An antibody Fv against an Acidobacteriota nucleotidyltransferase domain

One lysine, on a helix near the target's N terminus, was ringed by side chains from both chains of the starting antibody. The target was a nucleotidyltransferase domain-containing protein from an Acidobacteriota bacterium, possibly just one domain of it. All structures and effects of sequence changes here were inferred by computation, not measured.

Target sequence: MKKNAKEIQSLCRQIVENFNPQKIILFGSHAYGKPNEDSDVDLLVIMPFEGDNAYKGVEILLSLKTKIPLDLLVRTSEQVGARIEMEDFFMREIMEQGKVLYESDNARMG

Starting Fv: VH: QVQLQHSGGGLEQPGGSLRISCAASGFTFSLYGISWVRQAPGKGLQWVSTIWLSGSDTHYADSVRGRFTVSRDTSKNMVYLQMNSLRVEDTALYYCVKDDEYDDFWGQGTLVTVSS VL: DIQMTQSPATLSVSPGETVTLSCRASQSGVSYLAWYRHKAGQAPMILVSGYDRRASGAPARFSGSGYGTEFTLTITSLQSEDFAVYYCLQQYGDTVTFGQGTKVEVK

Modelled complex:
Amino acid sequence: MKKNAKEIQSLCRQIVENFNPQKIILFGSHAYGKPNEDSDVDLLVIMPFEGDNAYKGVEILLSLKTKIPLDLLVRTSEQVGARIEMEDFFMREIMEQGKVLYESDNARMG
Amino acid sequence: QVQLQHSGGGLEQPGGSLRISCAASGFTFSLYGISWVRQAPGKGLQWVSTIWLSGSDTHYADSVRGRFTVSRDTSKNMVYLQMNSLRVEDTALYYCVKDDEYDDFWGQGTLVTVSS
Amino acid sequence: DIQMTQSPATLSVSPGETVTLSCRASQSGVSYLAWYRHKAGQAPMILVSGYDRRASGAPARFSGSGYGTEFTLTITSLQSEDFAVYYCLQQYGDTVTFGQGTKVEVK
């Protein structure tokens, strides 16, 4: 099923309400590719947190009311910065070509 | 309770400019997209523009792209539609709309009249 | 862009009747579909979203249906407030389009 802007923004809203992230970025086929019925919506959530990335990702996924296939990455701003300094092509593509869906006012200042 | 209070409508000449605005209350403004929809006299509803949670994520109908600019100020709970190079066919009642996948909410509209 | 054609253009009916309104897309690819009631002098009111989900403020007599390019709104047991103009709205990617409207008037 092809996802529309309203569905993607609804996911974004749910994440913001429950986790207060610094930034949410849409990447992959829904941002710069040609999505099909089976394409996941790919989101990077940038926020402060402690512990394992995968556990935080599962915590966020379990909180969402959605039928959309979703691939969710959760990173701290420090983790993103470190990957950019290492010239990680995957993270660089997301930050350069991804579509910013949400950015907090605090993220702009910090 | 959700409110969308319009302002800024009025009369302009073709080629002129006008800014209309919408003040939001009763919901967390920063979490919702806002759309502008208009209705010309005797015509149906026409989508004009949408601004999403990211204030840079903006979209326009072909008929207004390049002439109209939508923006938002989350500190003031305001959405603006800057209308430049106005044409007679832009005459309409302009609604701002709280975008929600399931349950949107519409303001009462503000009238923009473009005539010489 | 996808154009939405509504039919009939006008419908003359009596209170208590059941009616079905149609909306046809000019091509496939509609990814969101909603129905609105617009009474003169008032802002439009959403009735159905996501093809068949009744909006929280909409009376139970409204139901939506459809797939592909053909969509319908059914109103059972028409009430006095239902004599109004009805619009379908579609979204494809970032572009939104309304149908031209169906006027439902008292016979």
């Amino acid at each position: 099923m092809k996802k529309n802007a309203k569905e993607i923004q609804s996911l974004c809203r749910q994440i913001v309400e429950n986790f207060n992230p610094q930034k949410i970025i849409l990447f992959g086929s829904h941002a710069y590719g040609k999505p099909n019925e089976d394409s996941d919506v790919d989101l990077l959530v940038i926020m402060p947190f402690e512990g394992d990335n995968a556990y935080k990702g599962v915590e966020i996924l379990l909180s969402l009311k959605t039928k959309i296939p979703l691939d969710l990455l959760v990173r701290t701003s420090e983790q993103v910065g470190a990957r950019i300094e290492m010239e990680d092509f995957f993270m660089r593509e997301i930050m350069e070509q991804g579509k910013v869906l949400y950015e907090s006012d605090n993220a702009r200042m910090g | 309770q959700v409110q969308l209070q319009h302002s800024g409508g009025g009369l302009e000449q073709p080629g002129g400019s006008l800014r209309i605005s919408c003040a939001a209350s009763g919901f967390t403004f920063s979490l919702y997209g806002i759309s502008w929809v208009r209705q010309a006299p005797g015509k149906g509803l026409q989508w004009v523009s949408t601004i999403w949670l990211s204030g840079s994520d903006t979209h326009y109908a072909d008929s207004v792209r390049g002439r109209f600019t939508v923006s938002r100020d989350t500190s003031k709970n305001m959405v603006y539609l800057q209308m430049n190079s106005l044409r007679v066919e832009d005459t309409a009642l302009y609604y701002c709309v709280k975008d929600d996948e399931y349950d949107d909410f519409w303001g009462q509209g503000t009238l923009v009249t473009v005539s010489s | 862009d996808i154009q939405m054609t509504q039919s009939p253009a006008t419908l003359s009916v009596s209170p208590g009747e059941t009616v079905t309104l149609s909306c046809r897309a000019s091509q496939s690819g509609v990814s969101y579909l909603a129905w609105y009631r617009h009474k003169a002098g008032q802002a439009p009111m959403i009735l159905v979203s996501g093809y068949d989900r009744r909006a929280s403020g909409a009376p139970a007599r409204f139901s939506g249906s459809g797939y592909g390019t053909e969509f319908t709104l059914t109103i059972t047991s028409l009430q006095s407030e239902d004599f109004a103009v009805y619009y379908c709205l579609q979204q494809y990617g970032d572009t939104v389009t309304f149908g031209q409207g169906t006027k439902v008037e008292v016979k």

Numbering is sequential along each chain. Antibody residues are marked HC (heavy chain) or LC (light chain), and unmarked residues are the target's. That lysine, K6, formed a salt bridge with HC D99 and touched HC W52, LC Y32 and LC Q91. Farther along the helix, HC L31 and HC Y32 rested on R13, while CDR-H2 reached K99 and L101 on a neighboring strand.

The first candidate changed S to T at HC position 54 and V to E at LC position 30, and predicted affinity rose. The threonine, in CDR-H2, lay against V100 where serine had touched L101. In CDR-L1, valine had made no lasting contact, whereas glutamate reached M1 and formed a salt bridge with K3, despite the like charge of E7 nearby. Either change could have been responsible, and both were carried forward in the best design so far.

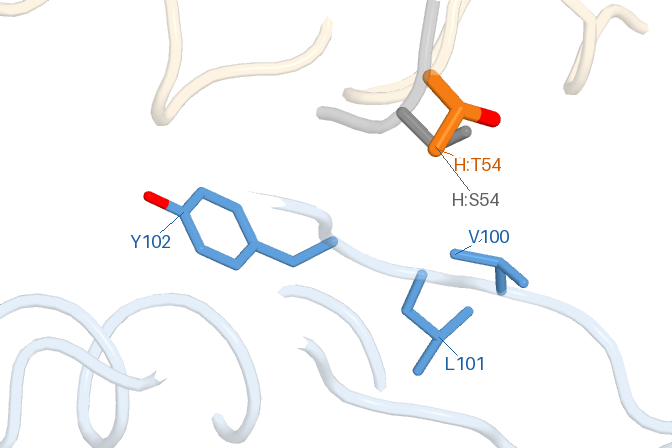
S to T at HC position 54, with the old side chain gray, the new one orange, and target V100, L101 and Y102 blue. Here and below, any dashes link polar atoms that lie close in one sampled model; the description keeps to bonds found in a majority of the models.

Changing L to I at HC position 53 and Y to R at LC position 32 was predicted to diminish binding sharply, and the pair was dropped. The antibody shifted, with HC residue 53 moving from Y102 to I8, Q9 and C12. The arginine gave up tyrosine's contacts with N4 and K6 and put a positive charge beside that lysine, which probably repelled it.

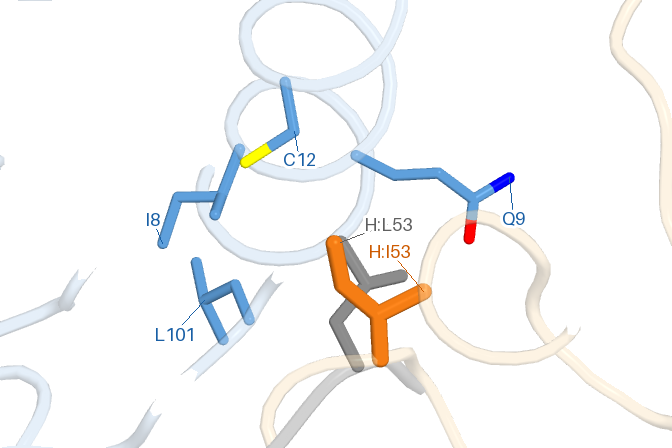
L to I at HC position 53 near I8, Q9 and C12, with the old binder overlaid on the new pose.

With T to Y at HC position 54 and D to W at HC position 99, the next candidate was a poorer predicted binder. Tyrosine met K99 and L101 instead of V100. Tryptophan, in CDR-H3, lost the salt bridge to K6, although its backbone hydrogen-bonded to Q9. The antibody moved, perhaps to accommodate the added bulk, and neither change was kept.

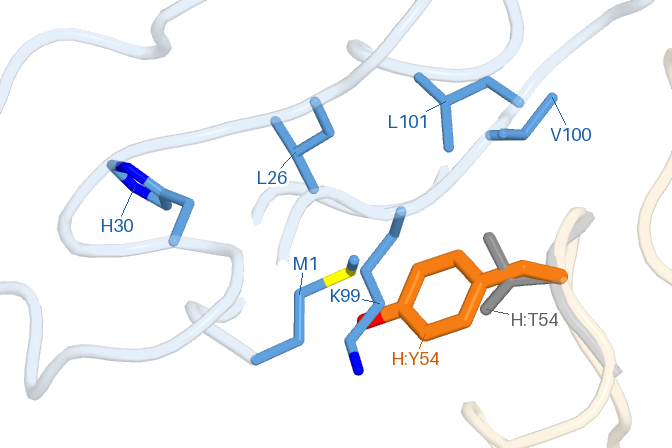
T to Y at HC position 54 near K99, V100 and L101, with the old binder overlaid on the new pose.

L to F at HC position 53 came with G to T at LC position 29, and predicted affinity fell steeply. The phenyl ring lay on C12 rather than Y102, and threonine lost glycine's faint touch on M1. As the antibody repositioned, LC E30 also left M1 and LC Y32 left N4. The pair was discarded.

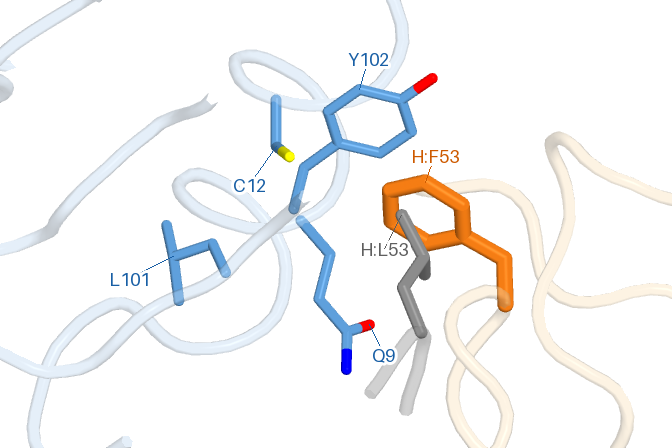
L to F at HC position 53, with Q9, C12, L101 and Y102.

Y to N at HC position 32 and Y to D at LC position 32 gave a far poorer predicted binder, also set aside. The HC ring had covered R13, and the LC ring N4 and K6. Aromatic faces suit long basic side chains, and small polar residues offer much less surface. The complex could not be modelled reliably, so any pairing of aspartate with K6 remained unknown.

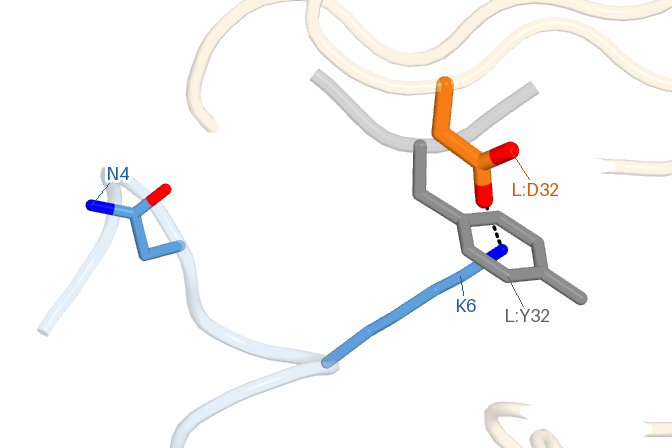
Y to D at LC position 32, with N4 and K6.

Another candidate combined L to F at HC position 53 with Y to L at LC position 32, which was predicted to diminish binding greatly. The original residues had touched Y102 and the N4 and K6 pair, respectively. No dependable placement emerged to show what their replacements did, and both originals stayed.

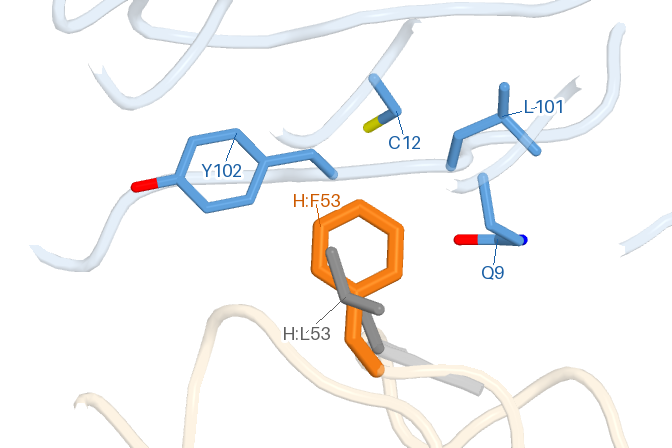
L to F at HC position 53 near Q9, C12, L101 and Y102, with the variant overlaid on the earlier design's pose.

After D to E at HC position 57 alone, predicted affinity dropped a long way. Glutamate preserved aspartate's contact and salt bridge with K99, so that pairing did not explain the result. Elsewhere, HC W52 lost K6 and HC T54 lost V100, suggesting that the longer side chain disturbed the seating of CDR-H2. Aspartate was retained.

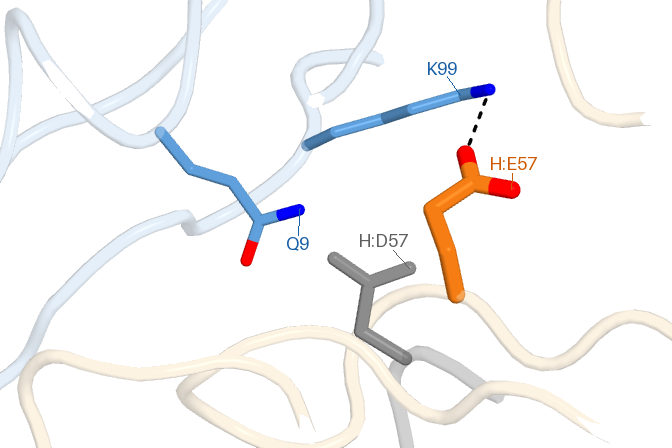
D to E at HC position 57, with Q9 and K99.

Y to M at LC position 32, by itself, made a poorer predicted binder and was not adopted. Methionine still touched N4 but no longer K6, and a backbone hydrogen bond between LC G93 and A5 disappeared. A flexible chain apparently supported the start of the helix less well than tyrosine did.

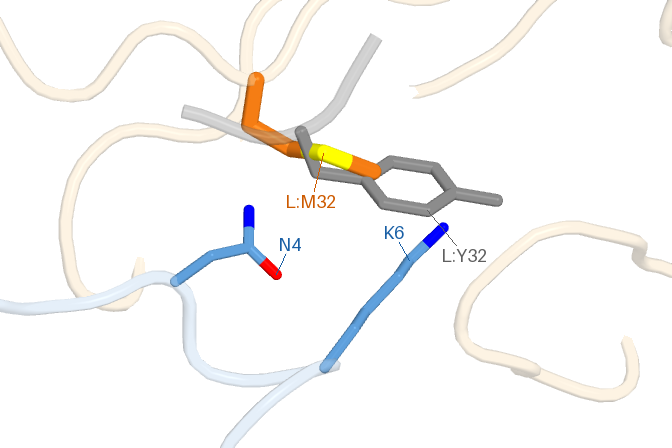
Y to M at LC position 32, with N4 and K6.

The combination of W to N at HC position 52 and D to W at LC position 94 was predicted to diminish binding severely. It removed both the broad indole spanning A5, K6 and Q9 and a CDR-L3 salt bridge to K2. Either loss could have mattered, but the modelled complex was too uncertain to show new contacts. Neither change survived.

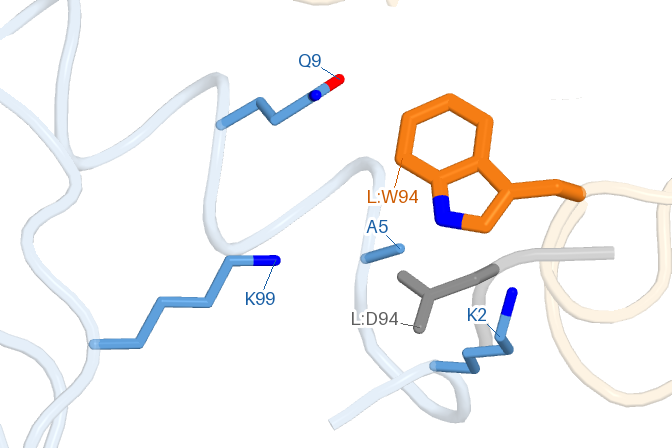
D to W at LC position 94, with K2, A5, Q9 and K99.

L to Y at HC position 53 was tried alone, and predicted affinity fell heavily. Leucine had rested against Y102, while the tyrosine variant found no convincing position on the target. Together with the phenylalanine candidates, this suggested that an aromatic ring fitted poorly between helix and strand. Leucine remained.

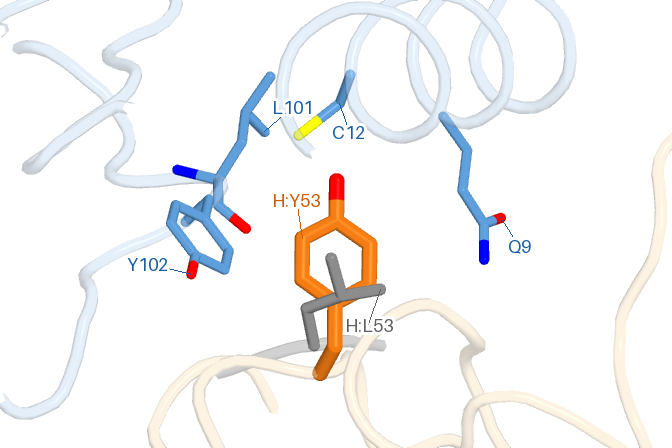
L to Y at HC position 53, with Q9, C12, L101 and Y102.

E to L at HC position 101, paired with Y to F at LC position 32, yielded a poorer predicted binder. Leucine relieved a like-charge approach to E7 and lay along K6, E7 and S10, but could not keep glutamate's hydrogen bond to S10. Phenylalanine held K6 and lost N4. Both changes removed polar groups from a polar patch, a plausible cost, and both were dropped.

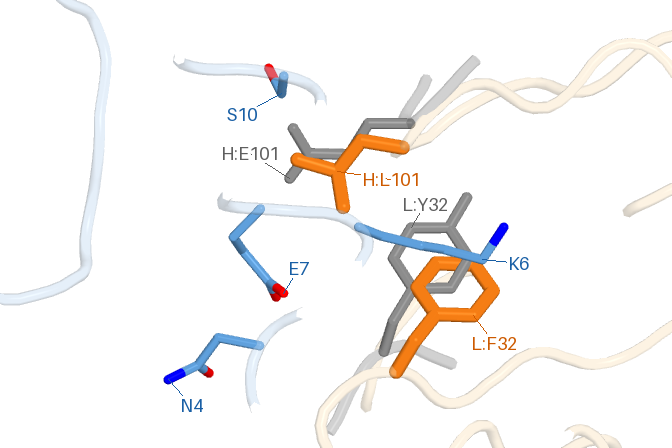
E to L at HC position 101 and Y to F at LC position 32, with N4, K6, E7 and S10.

When L to F at HC position 53 accompanied D to E at LC position 94, predicted affinity fell markedly. The ring traded Y102 for Q9, C12 and L101, and glutamate only grazed K2, where aspartate had formed a salt bridge. The antibody shifted, again loosening CDR-L1 from M1 and N4, and the pair was rejected.

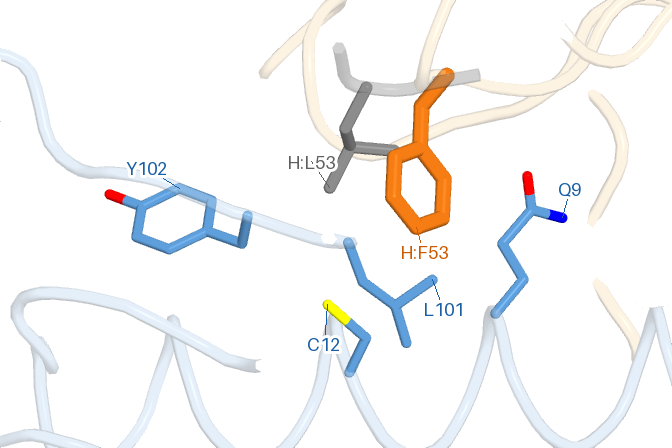
L to F at HC position 53, shown with Q9, C12, L101 and Y102.

S to Y at HC position 56, on its own, was predicted to boost binding. Serine had made no consistent contact, but tyrosine reached L26, K99 and L101. The two leucines and the lysine's aliphatic stem offered a nonpolar surface for the ring, which likely explained the gain. The antibody also resettled: HC L53 moved from Y102 to Q9, C12 and L101, HC L31 picked up Y102, and the HC G33 backbone hydrogen-bonded to Q9. This became the best design so far.

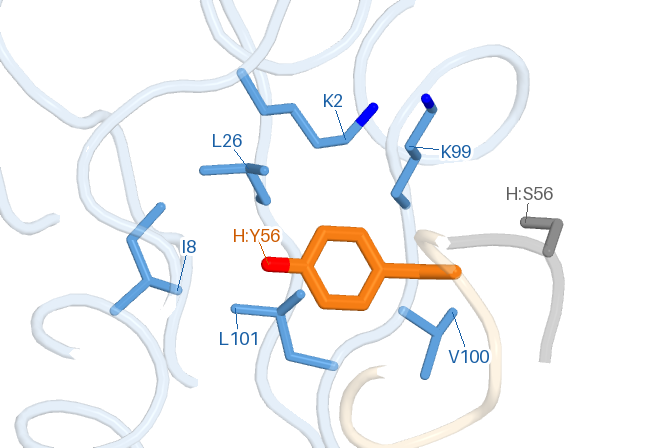
S to Y at HC position 56 near L26, K99 and L101, with the old binder overlaid on the new pose.

On that background, W to Y at HC position 52 and L to P at HC position 53 produced a much poorer predicted binder. These neighbors had together covered A5, K6, Q9, C12 and L101. A smaller ring and a constrained backbone may have undermined that fit, although no trustworthy arrangement was obtained. Both were discarded.

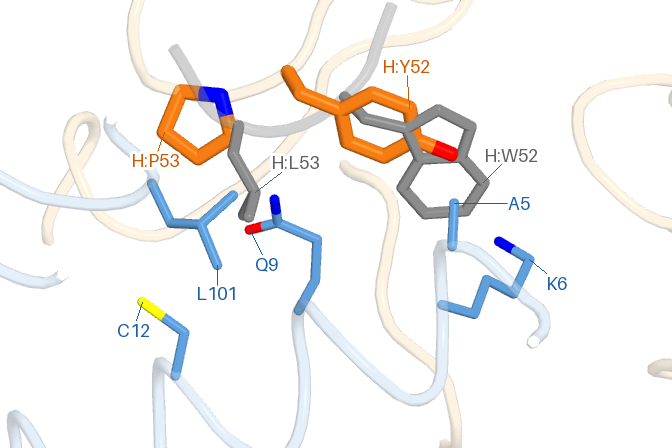
W to Y at HC position 52 and L to P at HC position 53, with A5, K6, Q9, C12 and L101.

L to P at HC position 53 with Q to E at LC position 91 was predicted to diminish binding substantially. Glutamate turned a glancing contact with K6 into a salt bridge, but proline kept only Q9, losing C12 and L101. The antibody shifted, and backbone hydrogen bonds to Q9 and V100 were lost. These losses seemed to outweigh the new charge pair, and neither change was taken forward.

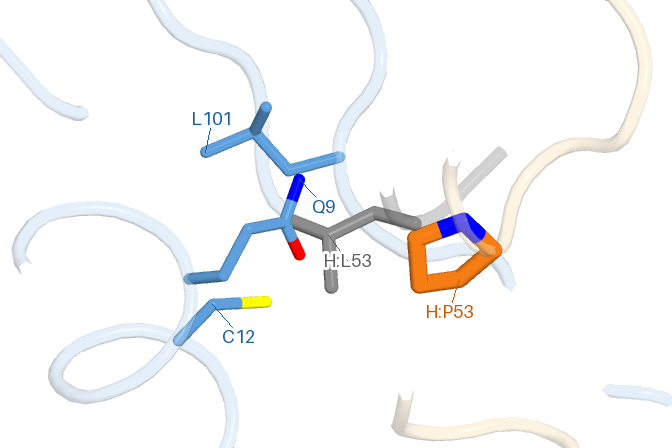
L to P at HC position 53, with Q9, C12 and L101.

With D to L at HC position 99 and G to Y at LC position 93, predicted affinity rose. Leucine surrendered the K6 salt bridge while keeping the backbone hydrogen bond to Q9. Tyrosine brushed M1, K2 and K3, where glycine had no stable contact. These contacts did not clearly explain the gain, though the salt bridge was evidently dispensable here. Both changes entered the best design so far.

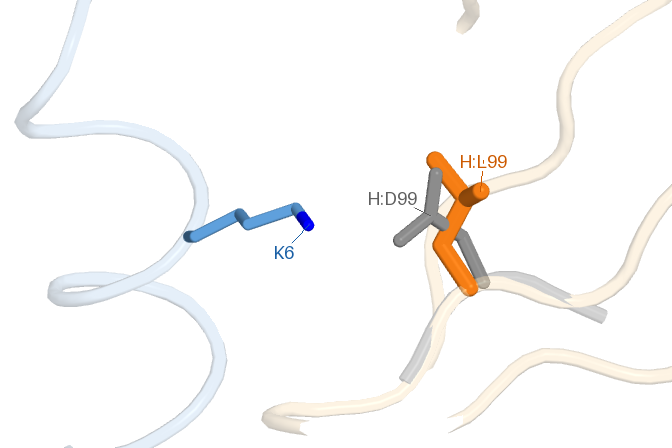
D to L at HC position 99, with K6.

D to H at HC position 57 and Y to F at LC position 93 made a far poorer predicted binder, and were not kept. Histidine merely skimmed A5, as aspartate by then did, and phenylalanine retained only a light touch on K2, leaving M1 and K3. Such small contact differences did not account for the size of the fall.

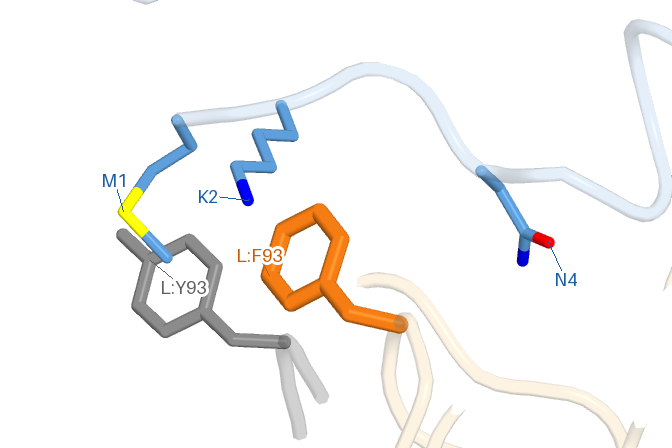
Y to F at LC position 93, with M1, K2 and N4.

The best design overall therefore carried HC T54, HC Y56, HC L99, LC E30 and LC Y93. It was a far better predicted binder than the start, with a confidently modelled interface.

Final Fv: VH: QVQLQHSGGGLEQPGGSLRISCAASGFTFSLYGISWVRQAPGKGLQWVSTIWLTGYDTHYADSVRGRFTVSRDTSKNMVYLQMNSLRVEDTALYYCVKLDEYDDFWGQGTLVTVSS VL: DIQMTQSPATLSVSPGETVTLSCRASQSGESYLAWYRHKAGQAPMILVSGYDRRASGAPARFSGSGYGTEFTLTITSLQSEDFAVYYCLQQYYDTVTFGQGTKVEVK

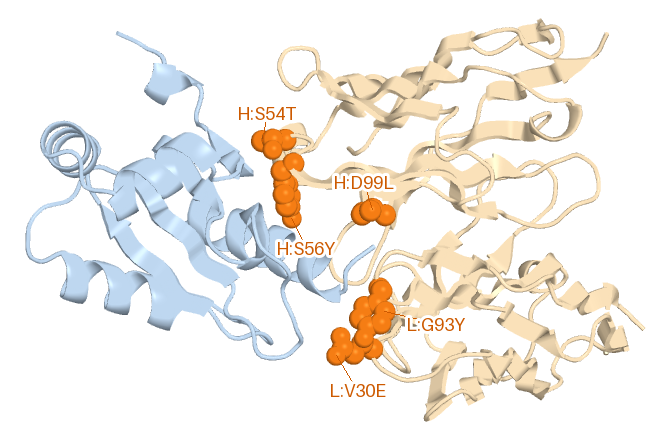
The final complex, with the target pale blue, the binder pale orange and side chains that differ from the start as orange spheres.

The predictions favored a binder that covered the helix and the adjacent strands together, mainly through the HC. HC W52 supplied a broad ring over A5, K6 and Q9, HC L53 a medium aliphatic side chain against Q9 and L101, and HC L31 and HC Y32 cover around R13. The clearest single gain came from an aromatic residue at HC position 56, over L26, K99 and L101. Polar contacts completed the fit: the HC G33 and HC L99 backbones bonded to Q9, HC T54 to the V100 backbone, HC E101 to S10 and R13, and HC Y102 to K67.

The predictions also favored keeping tyrosine at LC position 32 and aspartate at HC position 57. Leucine at HC position 53 was best left alone, since every candidate replacing it fared far worse, although only tyrosine was tested in isolation. Candidates that shrank HC W52 or put positive charge beside K6 also did badly, each alongside another change. For all the target's lysines, adding or preserving a salt bridge did not guarantee better predicted binding.